# Designing a nanobody against FilI

The target was the methanogenesis regulatory histidine kinase FilI of Methanothrix harundinacea.

Target sequence: RDRLLSASAAASYSLLVNYDIDQIIIDVLQLLGEAVEADRAYIFENQTVDGEVLMSQRYEWTKGEVEPQINNPVLQSLPYHPDSSTFYEIISRGRPYVGLVKDLPESERAYLAPQGIVSILIVPIFVEDRLWGFIGFDDCHRERFWSNGEISVLQVAAGSIGGAFIR

Starting nanobody, numbered sequentially like the target: DVQLVESGGGLVQPGGSLRLSCAASGFTFSRYAVGWFRQAPGKEREFIGAISTSGGRTYYAVSEKGRFTISRDNSKNTLYLQMNSLRPEDTAVYYCAASYYWTDYSDYDYWGQGTLVTVSS

This is the structural model for those sequences.
């Protein structure tokens, strides 16, 4: 927890003082991903096209030999499907989405299981009261419990990331 | 009509054991992670532990590990809490709750009415 709090503080400071947002976001993902001992950390951005909200993966950090997903075309312009409305409803209310992939509905497992994900944590990112996107963390090896303490610190970090995207 | 109904509370002596049950109806129980919380008079509600949708994984608050065991039977839509070595500080109203996700995050989707456990001579 001290490690995660320190990483969150460093991430927030870096986001305030630097103008190369793309590289800073990747460094932030590494700091946070290492602090929570995740195998992947990533950011998705939402886009509205003809009234439909679509999500696309924009940034990624991976630990060691874990297979990157940044070039996976399935993760670009992906709609929030009506059958998985619980995902959108949860994160659009500012609530984290967390669990074991094997326990999730098939509509969500279809995207997550092929990536090798065992446990997932998603924290929404809001910009000016709109759901801008989300930051996600994967454990590809363990069925792990994501504690409320970890989630709370990552919610603060997501707010800092959202603030950086306003600029 | 979603319901979670706790039962099995009552008066028990220090050192005793008690098994609480939580009967679920009105939703697909096997699709939800379920957990136990308690609230002592004048205190905030406290997380005890939670069990995943399949029952394959459990998580306990550190202070309660070893004395309490959470289990579920999806065929009976029932969640259980076995409490052993009870102490007067375990006196509280015990609540079951259900969430789509296995977590100790406090925003659970459905809550029971609670059952009172009193640990006293």

All structures and changes in binding were predicted by computation, and none was checked by measurement.

## The nanobody's binding loops

The first design made the substitutions Y105N/D107W in CDR3, the third binding loop. The starting nanobody had no reliable placement on FilI, so Tyr105 and Asp107 had no known partners. Predicted affinity stayed equally poor. The variant could not be placed either, and the starting sequence was kept.

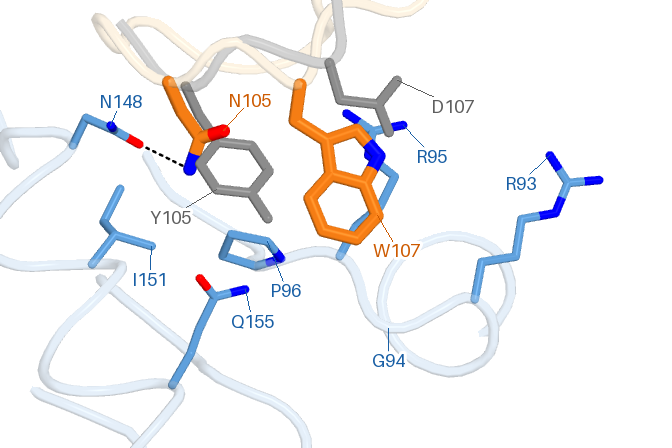
Y105N/D107W is shown near target Arg95, Pro96, Asn148, Ile151 and Gln155, with old side chains gray, new ones orange and target residues blue. Here and below, any dashes link polar atoms that lie close in one sampled model; the text counts only contacts that most of the models share.

A33Y/R57S changed Ala33 in CDR1 and Arg57 in CDR2, whose contacts were likewise unknown. Predicted affinity was higher, making this the best design so far. Its placement remained uncertain, so no contact explained the gain.

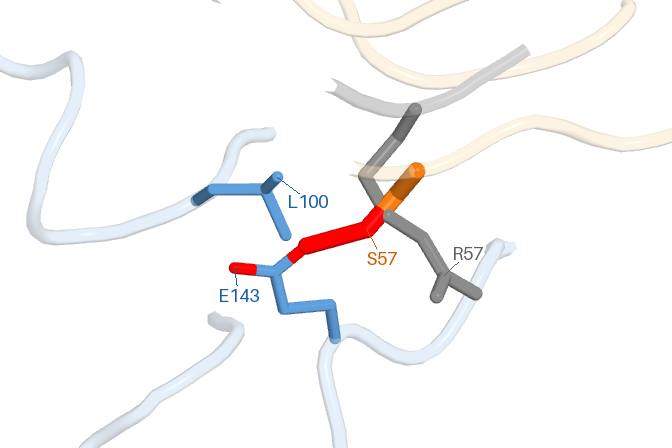
R57S is shown with target Leu100 and Glu143.

On that background, R31Y/Y33A/Y100R/S106Y restored Ala33 and replaced three other residues, all without assignable contacts. By the model, this design was far more likely to bind, and it was carried forward. The nanobody now had a defined position, with Tyr106 lying against target Arg95, Pro96 and Val98 and hydrogen bonding to the Pro96 backbone. Arg100 grazed target Asp103, while Tyr31 and Ala33 had no consistent partners. Tyrosine offers a broad packing surface and a reach that serine lacks, so S106Y plausibly contributed, although it was never tested alone.

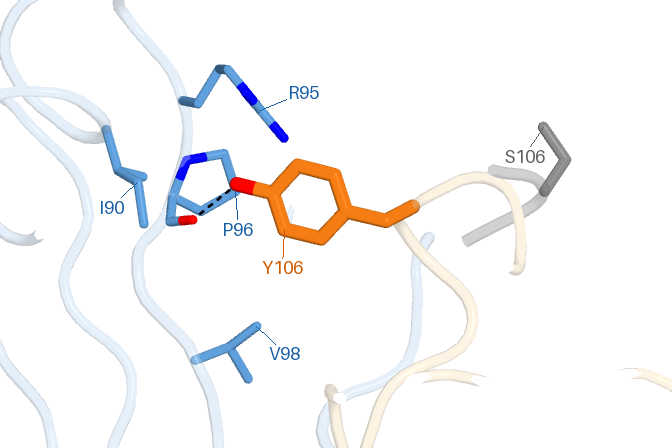
S106Y is shown with target Ile90, Arg95, Pro96 and Val98, with the old binder laid onto the new pose.

## CDR1 and its neighboring loops

Y31R/S99T/Y108F replaced three nanobody residues that made no lasting contact with FilI. Predicted affinity was far lower, and the design was dropped. The complex could no longer be modelled with confidence, leaving no contacts to explain the loss. An added methyl at position 99 or a missing hydroxyl at 108 may have disturbed the shape of CDR3.

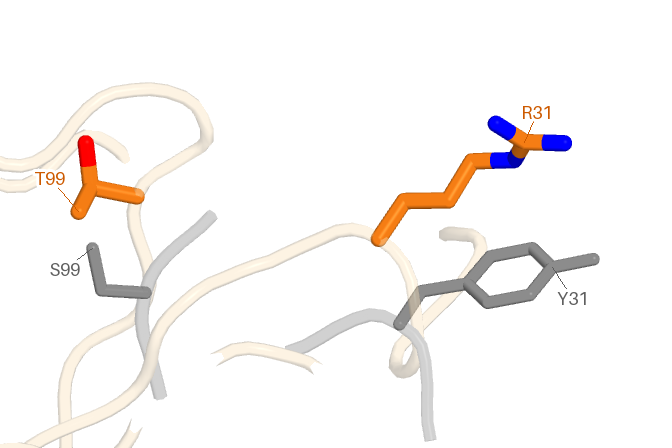
Y31R/S99T is shown, with no target residue close enough to be drawn.

In Y31R/Y101H/D109E, only Tyr101 had a partner beforehand, resting against target Val98. The design was about as likely to bind, by the model, and was not adopted. His101 only brushed Val98, and Arg31 and Glu109 found no steady partners. Close packing by a large ring at position 101 therefore seemed dispensable.

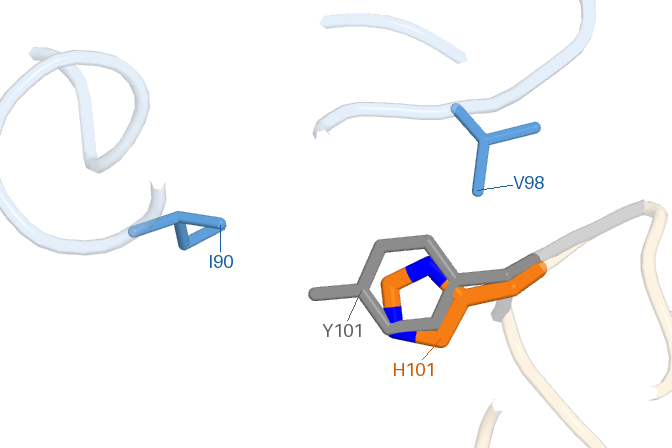
Y101H is shown with target Ile90 and Val98.

Next came Y31R/Y105W/D107E. Tyr105 had nestled against target Pro96, Asn148, Ile151 and Gln155, hydrogen bonding to the last, while the other two residues had no stable contacts. Predicted affinity was probably lower, so the best design so far stood. Trp105 kept the first three partners but lost Gln155, and Arg31 and Glu107 stayed unengaged. Tryptophan lacks the hydroxyl at the tip of tyrosine, which could account for a loss, though the substitution was not isolated.

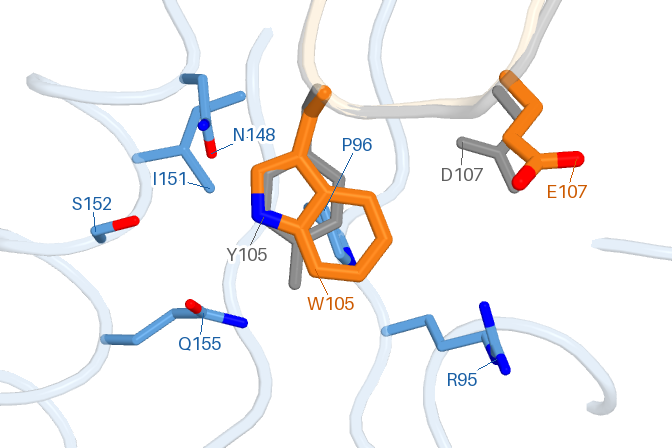
Y105W/D107E is shown with target Pro96, Asn148, Ile151 and Gln155.

Y31R/S52T paired the same CDR1 reversion with a change at Ser52, which had hydrogen bonded to target Glu143. Predicted affinity hardly moved, and neither substitution was kept. Thr52 preserved the bond and added packing against target Leu100, while a hydrogen bond from nanobody Trp102 shifted from the backbone of target Glu143 to that of Arg144. Either small hydroxyl side chain appeared to suit this spot.

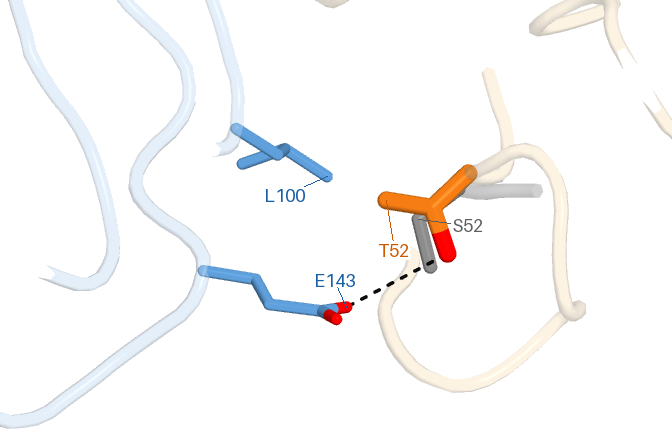
S52T is shown with target Leu100 and Glu143.

Y31R/A33T altered two CDR1 residues, neither in steady contact with FilI. Slightly higher predicted affinity made this the best design so far. Arg31 now lightly touched target Asp103, and Thr33 had no partner. A positive charge near that acid might have helped, but Y31R had also appeared in unchanged and poorer designs, so an indirect effect of Thr33 was possible too.

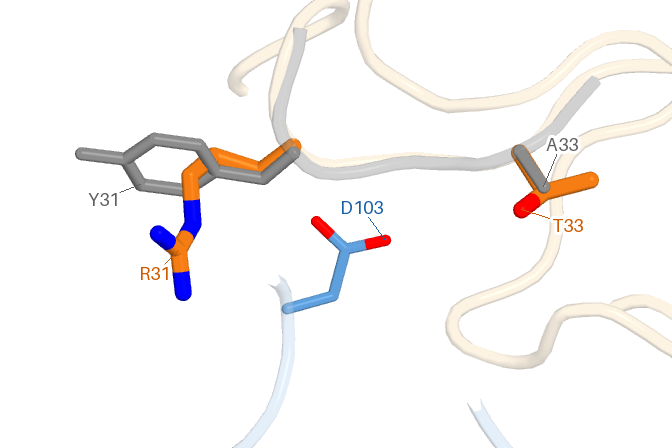
Y31R/A33T is shown with target Asp103.

## Around target Phe145 and Asp103

W102Y/D104H changed the middle of CDR3. Trp102 had packed against target Leu100 and Phe145 and hydrogen bonded to the Glu143 backbone. Asp104 had also touched target Phe145 and bonded to the Asn148 backbone. The model rated this design far less likely to bind, and it was discarded. No reliable placement survived. Tyrosine cannot reproduce the shape and hydrogen bond geometry of tryptophan, and histidine is a bulky replacement for a carboxylate that can accept a bond from a backbone amide. Either change, or both, could have removed an anchor.

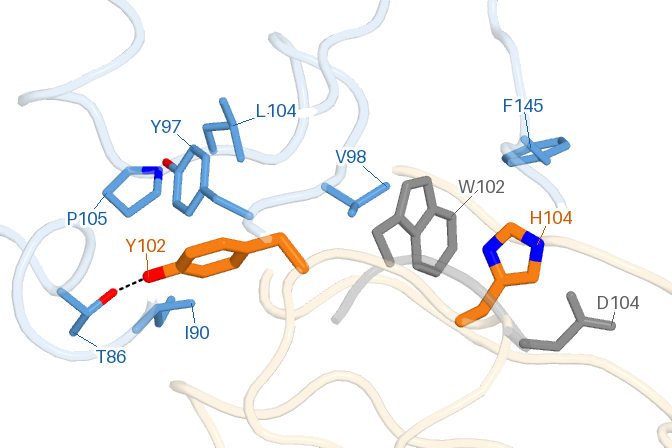
W102Y/D104H is shown with target Tyr97, Val98 and Phe145, with the old binder laid onto the new pose.

T33H/V34M/V62D/R100K/D107E spanned CDR1, the framework and CDR3, at positions that then had no consistent target contacts. Predicted affinity was higher, and all five substitutions entered the best design so far. His33 hydrogen bonded to target Asp103, Lys100 grazed the same residue, and Asp62 brushed target Arg1. Met34 and Glu107 had no steady partners.

Elsewhere, Tyr106 gained a hydrogen bond to the backbone of target Val98, while nanobody Ser52, Thr53 and Ser54 lost theirs to target Glu143, Asp103 and Lys102, respectively. Histidine reaches farther than threonine and can donate a hydrogen bond to a carboxylate, so it plausibly suited position 33. With so much rearranged, however, no single substitution could take the credit.

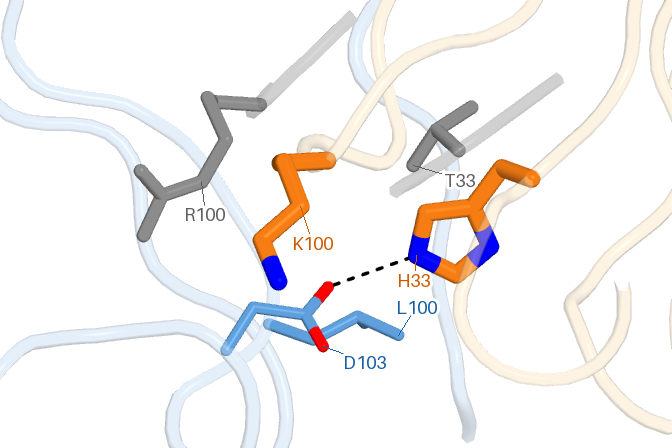
T33H/R100K is shown with target Leu100 and Asp103.

## The CDR2 side of the interface

T53D/S54R replaced Thr53, which lightly touched target Lys102, and Ser54, now without a partner. Predicted affinity was about the same, and the pair was not retained. Asp53 formed a salt bridge with Lys102 but also sat near the negative charge of target Asp103, and Arg54 made no lasting contact. Attraction and repulsion may have cancelled, a common risk beside a patch of mixed charge.

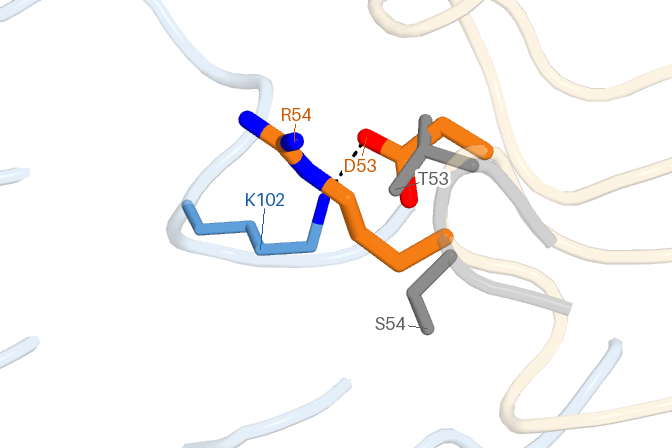
T53D/S54R is shown with target Lys102.

In A50V/T53D/D62V, the old residues had made glancing contacts with target Phe145, Lys102 and Arg1, respectively. This design was less likely to bind, by the model, and was set aside. Val50 packed against Phe145, Asp53 again met both attraction and repulsion, and Val62 lost touch with Arg1. Since T53D had been tolerated alongside S54R, crowding by Val50 or the loss of Asp62 seemed a likelier cause.

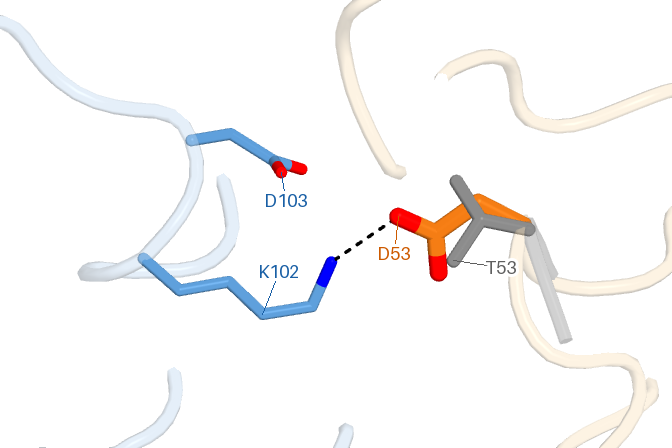
T53D is shown with target Lys102 and Asp103.

The single substitution Y59W enlarged a ring that lay against target Phe145. Predicted affinity was lower, so Tyr59 stayed. Trp59 reached both Phe145 and Ser147 of the target, and nanobody Ser57 gained packing against target Glu143, but Asp104 in CDR3 lost its contact with Ser147. The larger ring may have intruded on a surface that CDR3 used better.

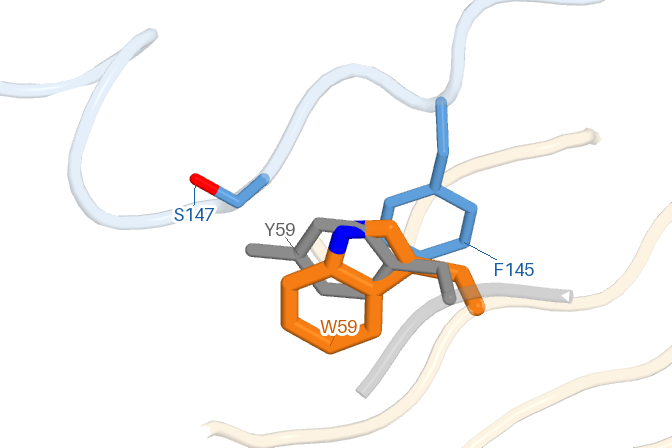
Y59W is shown with target Phe145 and Ser147.

## Near target Val98 and Arg1

Y101K replaced a CDR3 tyrosine that by now only skimmed target Val98. The model found binding about equally likely, and Tyr101 was kept. Lys101 made a similarly faint contact. Nanobody Ser57 and Asp62 gained packing against target Glu143 and Arg1, while Asp104 lost target Ser147 and Tyr106 lost its bond to the Val98 backbone. These shifts may have balanced out and, like the earlier histidine, suggested a tolerant position.

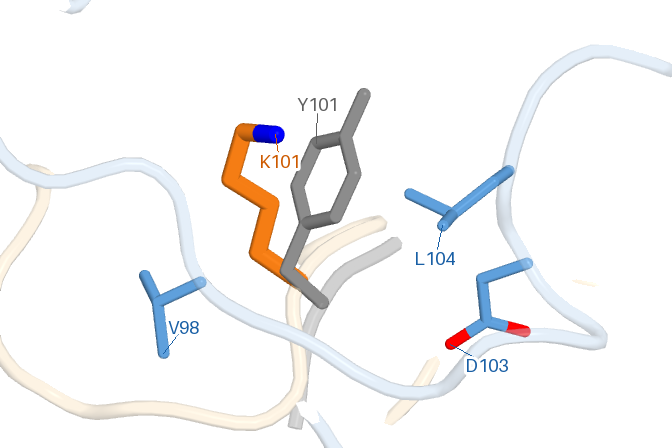
Y101K is shown with target Val98, Asp103 and Leu104.

G35S/D62V changed Gly35, which had no target partner, and Asp62, which brushed target Arg1. Predicted affinity was essentially unchanged, leaving the best design so far in place. Neither new residue engaged FilI. The Arg1 contact thus seemed to matter little, which pointed toward A50V, alone or with T53D, as the source of the earlier loss.

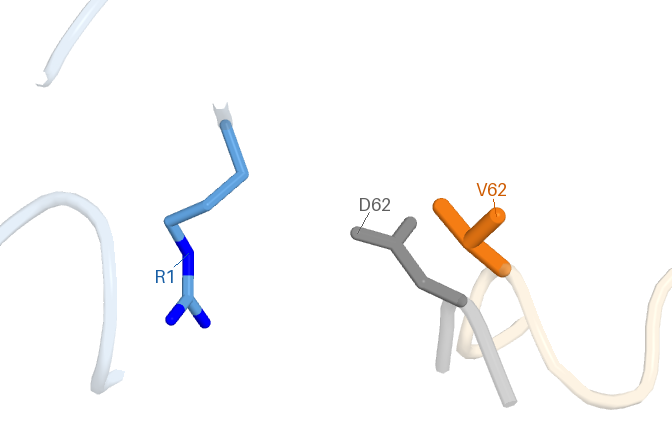
D62V is shown with target Arg1.

## The interface as a whole

The best design overall came from the T33H/V34M/V62D/R100K/D107E step. It differed from the start by A33H/V34M/R57S/V62D/Y100K/S106Y/D107E, and had far higher predicted affinity and a confidently modelled interface.

Final sequence: DVQLVESGGGLVQPGGSLRLSCAASGFTFSRYHMGWFRQAPGKEREFIGAISTSGGSTYYADSEKGRFTISRDNSKNTLYLQMNSLRPEDTAVYYCAASKYWTDYYEYDYWGQGTLVTVSS

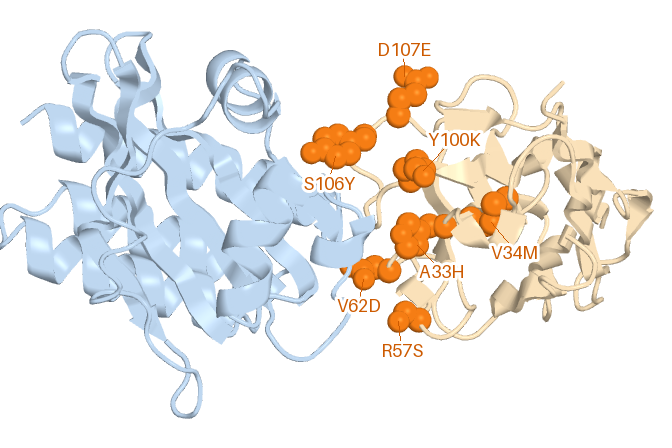
The whole final complex is shown with the target pale blue, the binder pale orange and side chains that differ from the start as orange spheres.

The predictions favored an interface carried by nanobody positions 102 to 106, combining packing with hydrogen bonds to the target backbone. Trp102 covered target Leu100 and Phe145 and bonded to the Glu143 backbone. The small polar Thr103 and Asp104 bonded to the backbones of target Trp146 and Asn148. Tyr105 lay against target Pro96, Asn148 and Ile151, while Tyr106 packed against target Arg95 and Val98 and bonded to the Pro96 and Val98 backbones.

Around this core, the favored design offered hydrogen bond donors to the target's acids, His33 to Asp103 and Ser57 to Glu143, and set the aromatic Phe47 and Tyr59 against target Phe145. Nanobody positions 62 and 101 appeared permissive.

The predictions argued against replacing Trp102 and Asp104 together, enlarging Tyr59 and, less certainly, adding bulk at positions 50 or 105. An acid at position 53, close to both a positive and a negative target charge, brought no predicted gain. Nanobody Ser99 and Tyr108 seemed best left alone, since residues with no steady target contact may still hold the binding loop in shape.